Fitting an antibody to a surface of acids and nonpolar patches

How do you cover a surface rich in carboxylates without paying too dearly for the water you strip away? That is the problem at this site on a polymerase nucleotidyl transferase domain-containing protein from Eubacteriales, where glutamates and an aspartate lie among nonpolar side chains and a few arginines. Every structure and binding outcome here is a computed prediction, and none has been measured at the bench.

Here is the target: MPQTSNRVNEIVRQYLSALSQNGVPIQAAYLFGSQAKGTAGPYSDIDLIVISKAFKDMPQWRRWEILGDALAEVMEPIEVRGYTPEEIDQAQKQRAGFLYEILSGPETVEYRL

And here is the starting antibody Fv: VH: QVQLLESGAVLARPGTSVKISCKASGFDFIKGAYHWVKQRPGQGLEWIGGNNIEYDKTMYDPKFQGRVTITADTSTSTVFMELSSLRSEDTAVYYCARVENASFGYWGQGTLVTVSS VL: DIQMTQSPSSLSASVGDRVTITCKASQDLRNFLSWYQQKPEKAPKSLIYYASRLADGVPSRFSGSGSGTDYTLTISSLQPEDFATYYCLQSRSVLWTFGGGTKVEIK

The two are predicted to dock like this:
Amino acid sequence: MPQTSNRVNEIVRQYLSALSQNGVPIQAAYLFGSQAKGTAGPYSDIDLIVISKAFKDMPQWRRWEILGDALAEVMEPIEVRGYTPEEIDQAQKQRAGFLYEILSGPETVEYRL
Amino acid sequence: QVQLLESGAVLARPGTSVKISCKASGFDFIKGAYHWVKQRPGQGLEWIGGNNIEYDKTMYDPKFQGRVTITADTSTSTVFMELSSLRSEDTAVYYCARVENASFGYWGQGTLVTVSS
Amino acid sequence: DIQMTQSPSSLSASVGDRVTITCKASQDLRNFLSWYQQKPEKAPKSLIYYASRLADGVPSRFSGSGSGTDYTLTISSLQPEDFATYYCLQSRSVLWTFGGGTKVEIK
């Protein structure tokens, strides 16, 4: 069994499905933080990054609205951030910063759709 | 036309239970999340909990955990809230509300529950 | 759990006045804050969502502002129908929390 629980995996997939149903194409998602490390308590947030072409040229406040609508629907304690594929590529090339550290983390779990 | 229509007022005795309903009309019920809000006479609004219908997920404020049960019936597009072991401080109006835009976009008319000996 | 402090708890104002009501949160809400109006013996009505977005049918004299932990509802020119109680709501966490309410009364 992976260190990430079946419950957490199902919650992540439900959230990504809600985003897709709202018209947000998902290229990938990454689970990180305590849930990915297996150190989460019973009320720990689920730390998630979502990659979508829909965020292109989109300011952060609009990304928060899109991501938050789906959160309010699924009612799960998810801390989510949205990035474009280009922002992911740039972080990988720079090999530095928050996003790179998450993507290179040995316990980070990737979801593909 | 969309509507949340709640069941009628209830007079109950301490120690008993009450179950109130909220029928959603004109919505895509399966895609909805429905919450319950308490308001004691002359007091503010208090969040009780909510339910996402599609994923059958329910959350409660810890103050109500163990005494409140929120359920749904998809065949009638109706959400229910049951409150057990009633006390006098449970005398309140209970609103159902439908989530939109990470907020309460639609509200029922409220159900008065009166708990008295 | 996110605590919400709404102020003032009540205020008196005249028609035409500018009214401001504030909510402070114990944590960053990322603009997941909404405002509601409630008249006596009526259900609450949505005014503002995402901190600053007007709900459908709400007059433009209502506006929301703020970010982080500090949010404000403004009524630019108070009308007779605006005498009511106003509530903020945080929806950032899975456990939602109302502010304590602000009763706006005729001076």

Antibody residues carry HC or LC, for heavy or light chain, and are numbered sequentially along each chain. Residues without that label belong to the target. At the outset, the light chain lies along the helix bearing Trp64, Glu65 and Gly68, while the second heavy-chain loop meets the stretch from Glu73 to Glu76.

We begin with HC p.Asn51Ala + p.Met59Glu + p.Ala102Gln and LC p.Phe32Asn, a design predicted to bind far worse than the start. HC Met59 originally rests on Met75, and LC Phe32 on Trp64 and Gly68, while HC Asn51 and HC Ala102 only graze the target. The variant has no reliable placement. Making nonpolar contacts polar is a plausible cost, but we cannot single out a change.

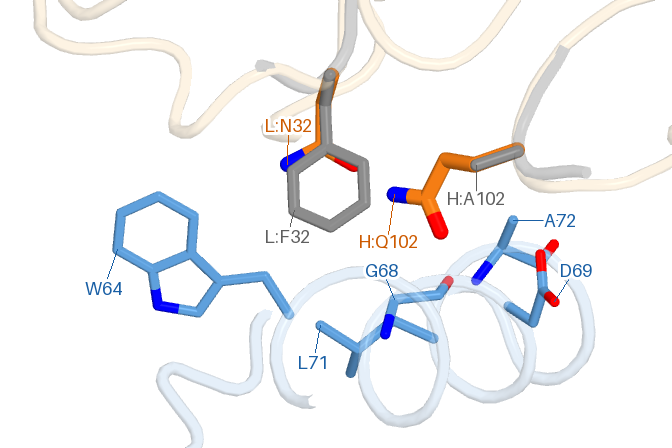
HC p.Ala102Gln and LC p.Phe32Asn are overlaid on the earlier pose near Trp64, Gly68 and Asp69, with old side chains gray, new ones orange and target residues blue. Dashes in these pictures mark polar contacts in a single prediction; a bond that most other predictions lack is treated as absent in the text.

With LC p.Arg30Glu + p.Tyr50Phe, predicted binding stays about the same. LC Glu30 still lies against Trp64 and adds a backbone hydrogen bond to it, but trades one like-charged neighbor, Arg81, for another, Glu79. LC Phe50 keeps its contact with Glu65 while losing the tyrosine's hydrogen bonds to Asp69 and the Glu65 backbone. Gains and losses may cancel, and we keep the start.

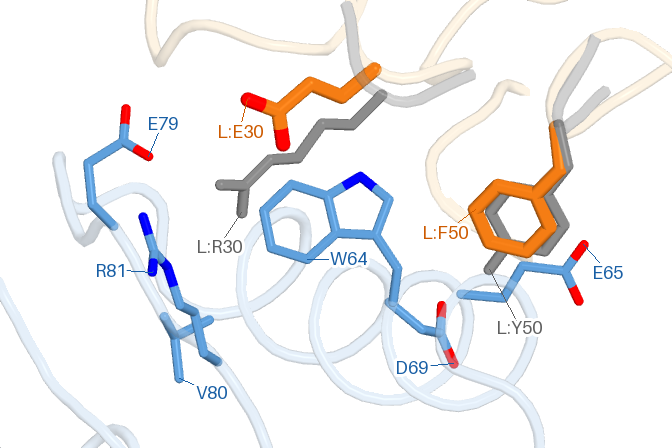
LC p.Arg30Glu + p.Tyr50Phe is shown with Trp64, Glu65, Asp69, Glu79 and Arg81.

LC p.Arg30Tyr + p.Val94Phe is expected to hurt. LC Tyr30 keeps the Trp64 contact and removes the like charge near Arg81. But where LC Val94 fits against Met75, Glu76 and Pro77, phenylalanine meets Ala72 and Met75 instead, and heavy-chain contacts around Gln14 rearrange. Perhaps the larger ring shifts the whole antibody.

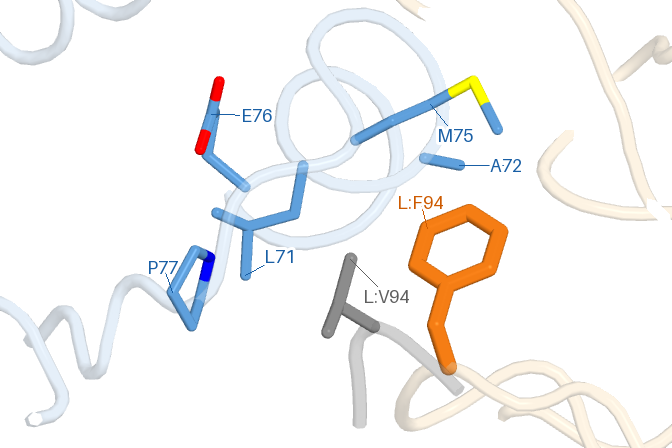
LC p.Val94Phe is shown with Ala72, Met75, Glu76 and Pro77.

Next comes HC p.Lys31Leu, which is predicted to bind far worse. The lysine donates a hydrogen bond to Gln21, something a leucine side chain cannot do, and no dependable complex emerges. This edge of the starting interface seems to need a polar partner.

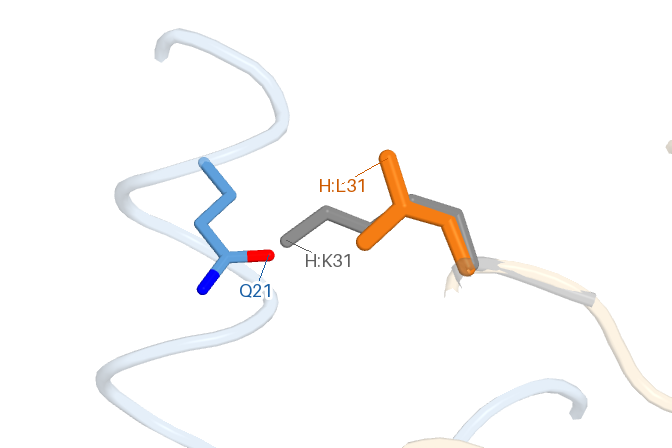
HC p.Lys31Leu is overlaid on the earlier pose beside Gln21.

HC p.Asn101Phe is expected to hurt badly. The asparagine only brushes Asp69, and with phenylalanine the antibody's position becomes uncertain. So light a contact does not explain so large a loss.

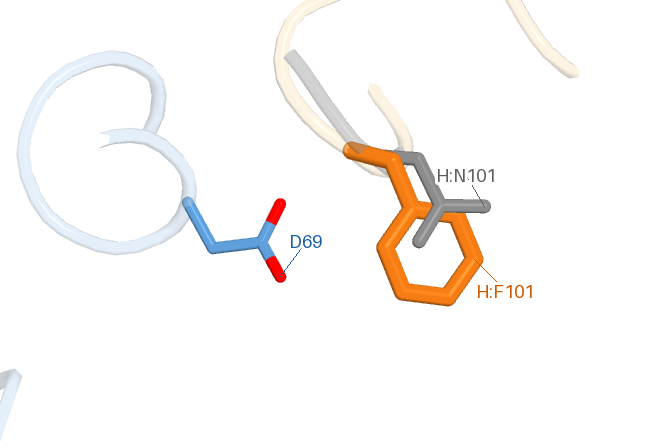
HC p.Asn101Phe is overlaid on the earlier pose beside Asp69.

For HC p.Gly50Gln + p.Asn52Asp + p.Met59Gln and LC p.Arg53Tyr, the prediction is much poorer binding. HC Asn52 hydrogen-bonds to the Glu73 backbone, LC Arg53 forms a salt bridge with Glu65, and HC Met59 and, faintly, HC Gly50 touch Met75. The variant finds no convincing fit. Adding an acid beside a glutamate and removing a salt bridge are both reasonable suspects.

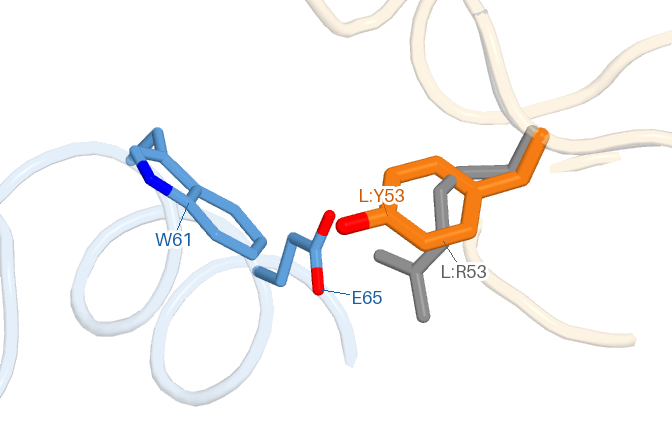
LC p.Arg53Tyr is overlaid on the earlier pose near Trp61 and Glu65.

HC p.Lys31Leu + p.Tyr55Ile is predicted to bind far worse than the start. Besides the Gln21 hydrogen bond, we give up a tyrosine that bonds to the Gln14 backbone and leans on Gln14 and Val74. The docking is unresolved, and since the leucine does that alone, we learn little about isoleucine.

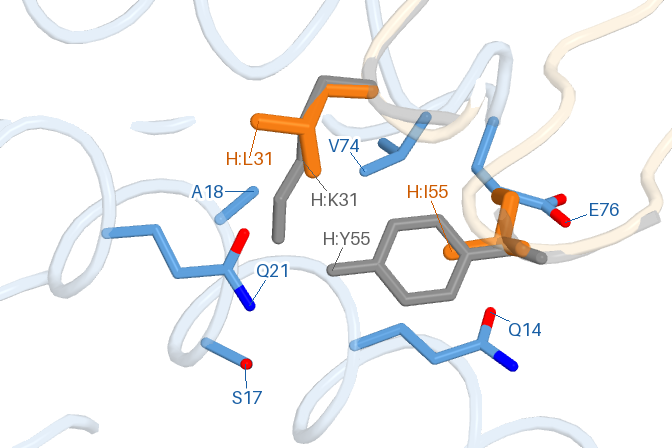
HC p.Tyr55Ile + p.Lys31Leu is overlaid on the earlier pose near Gln14, Gln21 and Val74.

Now take HC p.Tyr55Arg + p.Glu100Ile + p.Asn101Phe and LC p.Phe32Leu, which together are expected to help. HC Arg55 keeps the Val74 contact and lets go of Gln14. HC Ile100 grazes Asp69, replacing an acid with no steady contact, and the backbone of HC Phe101 hydrogen-bonds to Asp69. LC Leu32 covers Gly68 but leaves Trp64. Elsewhere, HC Lys57 gains Met75 and LC Arg30 bonds to the Val80 backbone, while HC Asn52 stops leaning on Glu73.

A more positive binder plausibly suits this acidic surface, though no single change can take the credit. Notice that the phenylalanine, so damaging alone, is accommodated in this company. All four changes go into the best design so far.

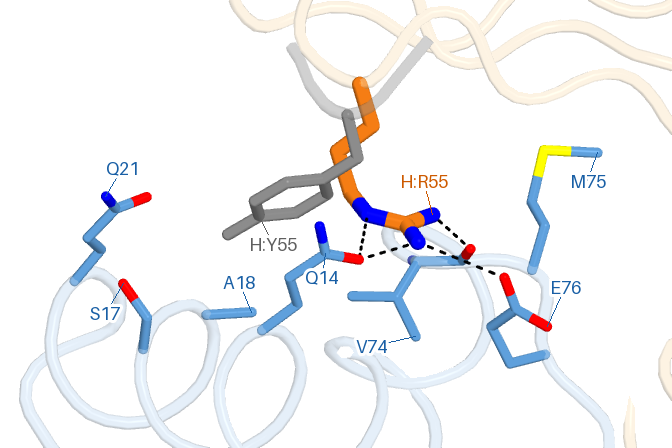
HC p.Tyr55Arg is shown with Gln14, Ala18, Gln21 and Val74.

On that background, HC p.Asp56Gly makes little predicted difference. Neither residue has a steady target contact, although neighboring HC Lys57 no longer sits close to Arg7. Removing an acid is evidently not enough in itself, and the aspartate stays.

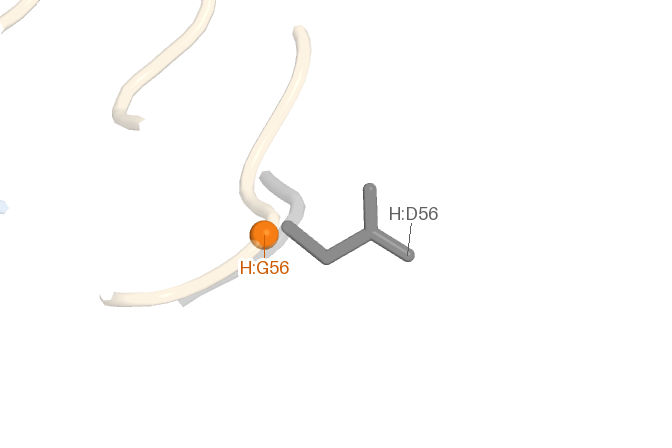
HC p.Asp56Gly is shown with no target residue near enough to draw.

HC p.Ile100Phe is expected to hurt a great deal. Isoleucine makes only glancing contact with Asp69, yet the replacement leaves no trustworthy arrangement of the complex. The ring might disturb the loop's shape, but the contacts cannot tell us.

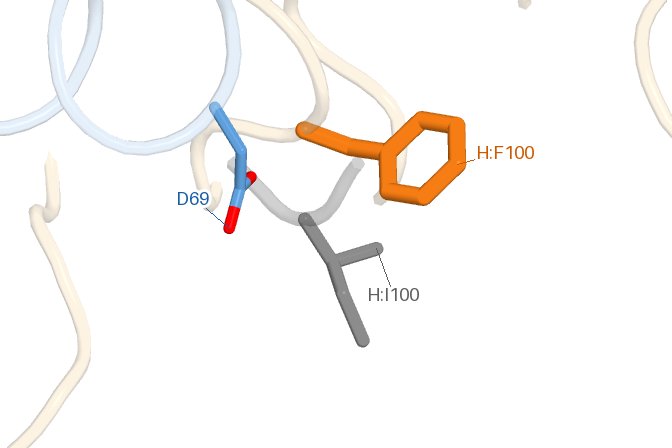
HC p.Ile100Phe is shown beside Asp69.

Pair HC p.Lys57Asn with LC p.Tyr50Ser, and the design is predicted to bind far worse. The lysine lays its chain against Met75 and pairs its charge with Glu76, while the tyrosine covers Glu65. With both shortened, the antibody has no well-defined position. Either loss could matter, since the replacements probably lack the reach.

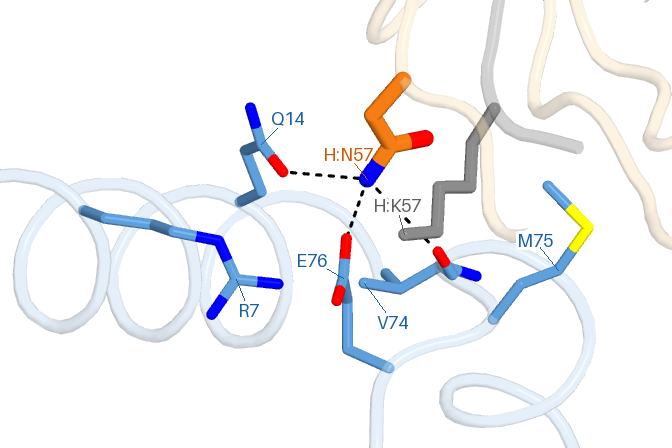
HC p.Lys57Asn is shown with Arg7, Met75 and Glu76.

HC p.Arg55Tyr + p.Phe101Arg with LC p.Arg30Glu + p.Leu32Lys is also expected to hurt severely. HC Tyr55 meets Gln14 instead of Val74, while HC Arg101 and LC Lys32 only skim Asp69 and Gly68. LC Arg30 had been touching Trp64, bonding to the Val80 backbone and forming a salt bridge with Glu79; glutamate loses these and faces Glu79 with like charge. LC Tyr50 gains hydrogen bonds, but HC Lys57 leaves Met75 and HC Ala102 loses a backbone bond to Asp69. The charge reversal was tolerated earlier, so any cost it has here probably depends on context.

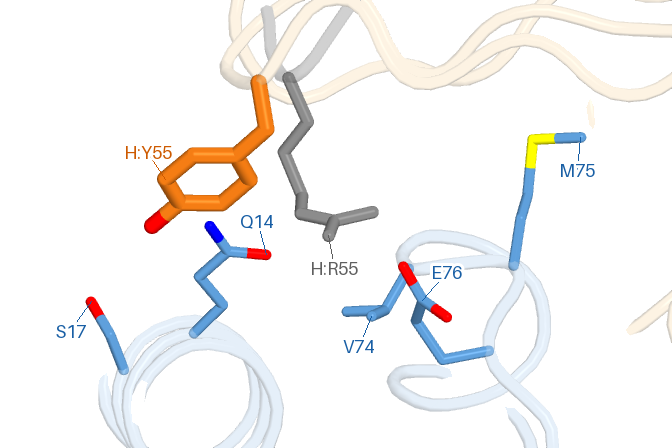
HC p.Arg55Tyr is shown with Gln14, Ser17 and Val74.

What about HC p.Arg55Val? It is predicted to bind far worse than the best design so far. Arginine rests against Val74, and with valine no credible binding mode appears. Being nonpolar is apparently insufficient; tyrosine and arginine, which both support a defined complex, offer reach and a polar tip.

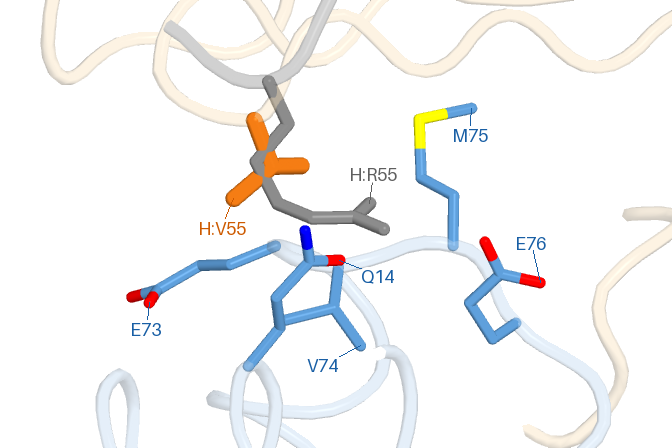
HC p.Arg55Val is overlaid on the earlier pose near Gln14, Val74 and Glu76.

LC p.Arg92Lys is expected to help. Both residues form a salt bridge with Glu79, so the contacts do not explain the gain, though lysine's compact charged group may fit more easily. We carry it into the best design so far.

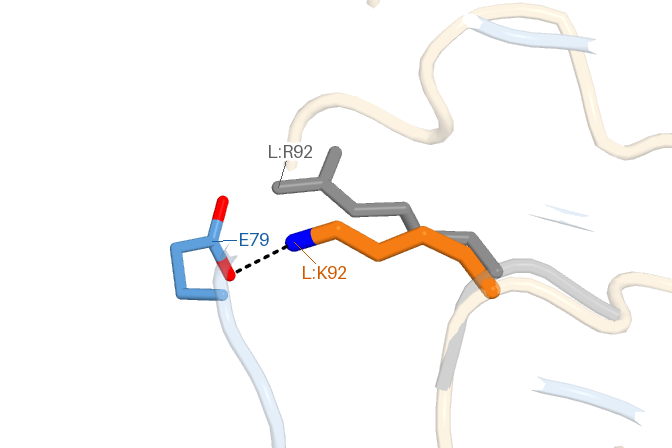
LC p.Arg92Lys is shown with Glu79.

Predicted binding hardly moves with HC p.Ile30Thr. Neither side chain engages the target steadily, and a new contact between HC Arg55 and Ala18 brings no evident benefit. We keep the isoleucine.

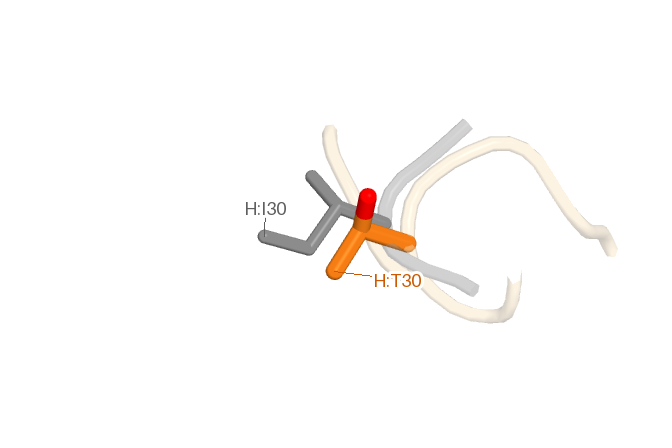
HC p.Ile30Thr is shown with no target residue within drawing distance.

HC p.Val99Thr is predicted to bind worse. These similarly shaped residues both just reach Ala72, but with threonine, HC Lys57 and HC Met59 both lose Met75. Exchanging a methyl for a hydroxyl may therefore act indirectly, by unsettling the fit around that methionine.

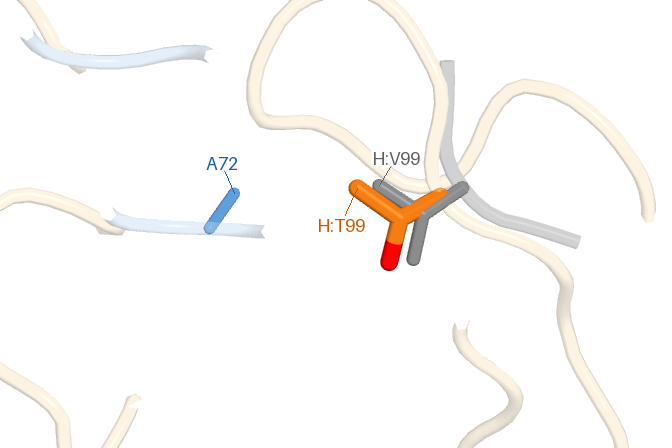
HC p.Val99Thr is shown beside Ala72.

The design with HC p.Gly50Asn + p.Glu54Gln and LC p.Arg30Pro + p.Leu32Tyr is expected to bind much more weakly. Proline removes the arginine that engages Trp64, Glu79 and Val80. Larger residues replace HC Gly50, at the edge of Met75, and LC Leu32, over Gly68, while HC Glu54 has no steady contact to lose. With no secure model of the complex, we cannot divide the blame.

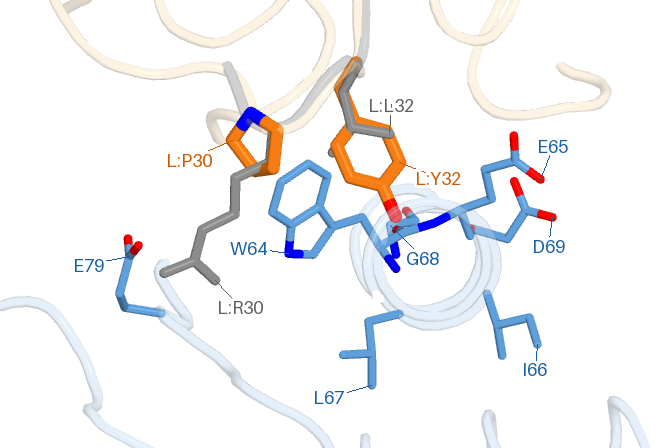
LC p.Arg30Pro + p.Leu32Tyr is overlaid on the earlier pose near Trp64, Gly68 and Glu79.

HC p.Phe101Ser + p.Ala102Ser is predicted to bind better, and we keep both changes. HC Ser101 merely brushes Asp69, as the phenylalanine had come to do. HC Ser102 retains alanine's backbone hydrogen bond to Asp69 and adds one from its side chain. HC His35 gains Met75, HC Arg55 gains Ala18 and LC Tyr50 settles against Asp69, while LC Val94 leaves Pro77. A small hydroxyl is a natural partner for a carboxylate, although shedding the ring may contribute too.

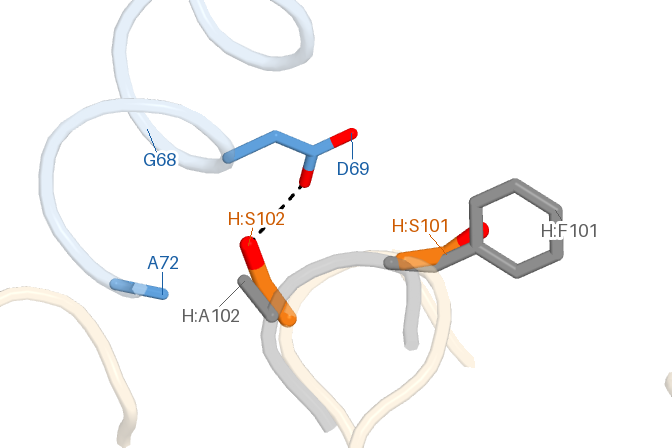
HC p.Phe101Ser + p.Ala102Ser is shown with Gly68, Asp69 and Ala72.

That gives us the best design overall, with a confidently modelled interface and far better predicted binding than the start. It carries HC p.Tyr55Arg + p.Glu100Ile + p.Asn101Ser + p.Ala102Ser and LC p.Phe32Leu + p.Arg92Lys.

Its sequence is: VH: QVQLLESGAVLARPGTSVKISCKASGFDFIKGAYHWVKQRPGQGLEWIGGNNIERDKTMYDPKFQGRVTITADTSTSTVFMELSSLRSEDTAVYYCARVISSSFGYWGQGTLVTVSS VL: DIQMTQSPSSLSASVGDRVTITCKASQDLRNLLSWYQQKPEKAPKSLIYYASRLADGVPSRFSGSGSGTDYTLTISSLQPEDFATYYCLQSKSVLWTFGGGTKVEIK

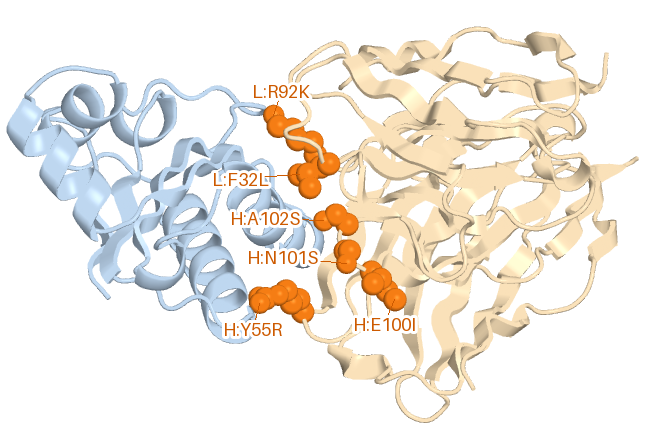
The whole final complex has the target in pale blue, the binder in pale orange and side chains that differ from the start as orange spheres.

So what does this target want? The predictions favor positive charges placed at its glutamates: HC Lys57 at Glu76, LC Arg53 at Glu65, and LC Arg30 and LC Lys92 at Glu79. They favor hydroxyls at Asp69, from HC Ser102 and LC Tyr50. They favor snug cover for Met75, from HC His35, HC Lys57, HC Met59 and LC Val94, with LC Leu32 over Gly68 and LC Arg30 and LC Asn31 against Trp64. At HC position 55 they favor a long side chain with a polar tip, with arginine lying on Ala18 and Val74 and hydrogen-bonding to Gln21. Many of these preferences rest on modelled contacts or grouped changes.

The clearest warnings come from single changes, where the predictions disfavor leucine at HC position 31, valine at 55, threonine at 99 and phenylalanine at 100, each on the background tested. Phenylalanine at HC position 101 depends on its company. Treat that third heavy-chain loop with care, because residues that scarcely touch the target can still decide the predicted fit.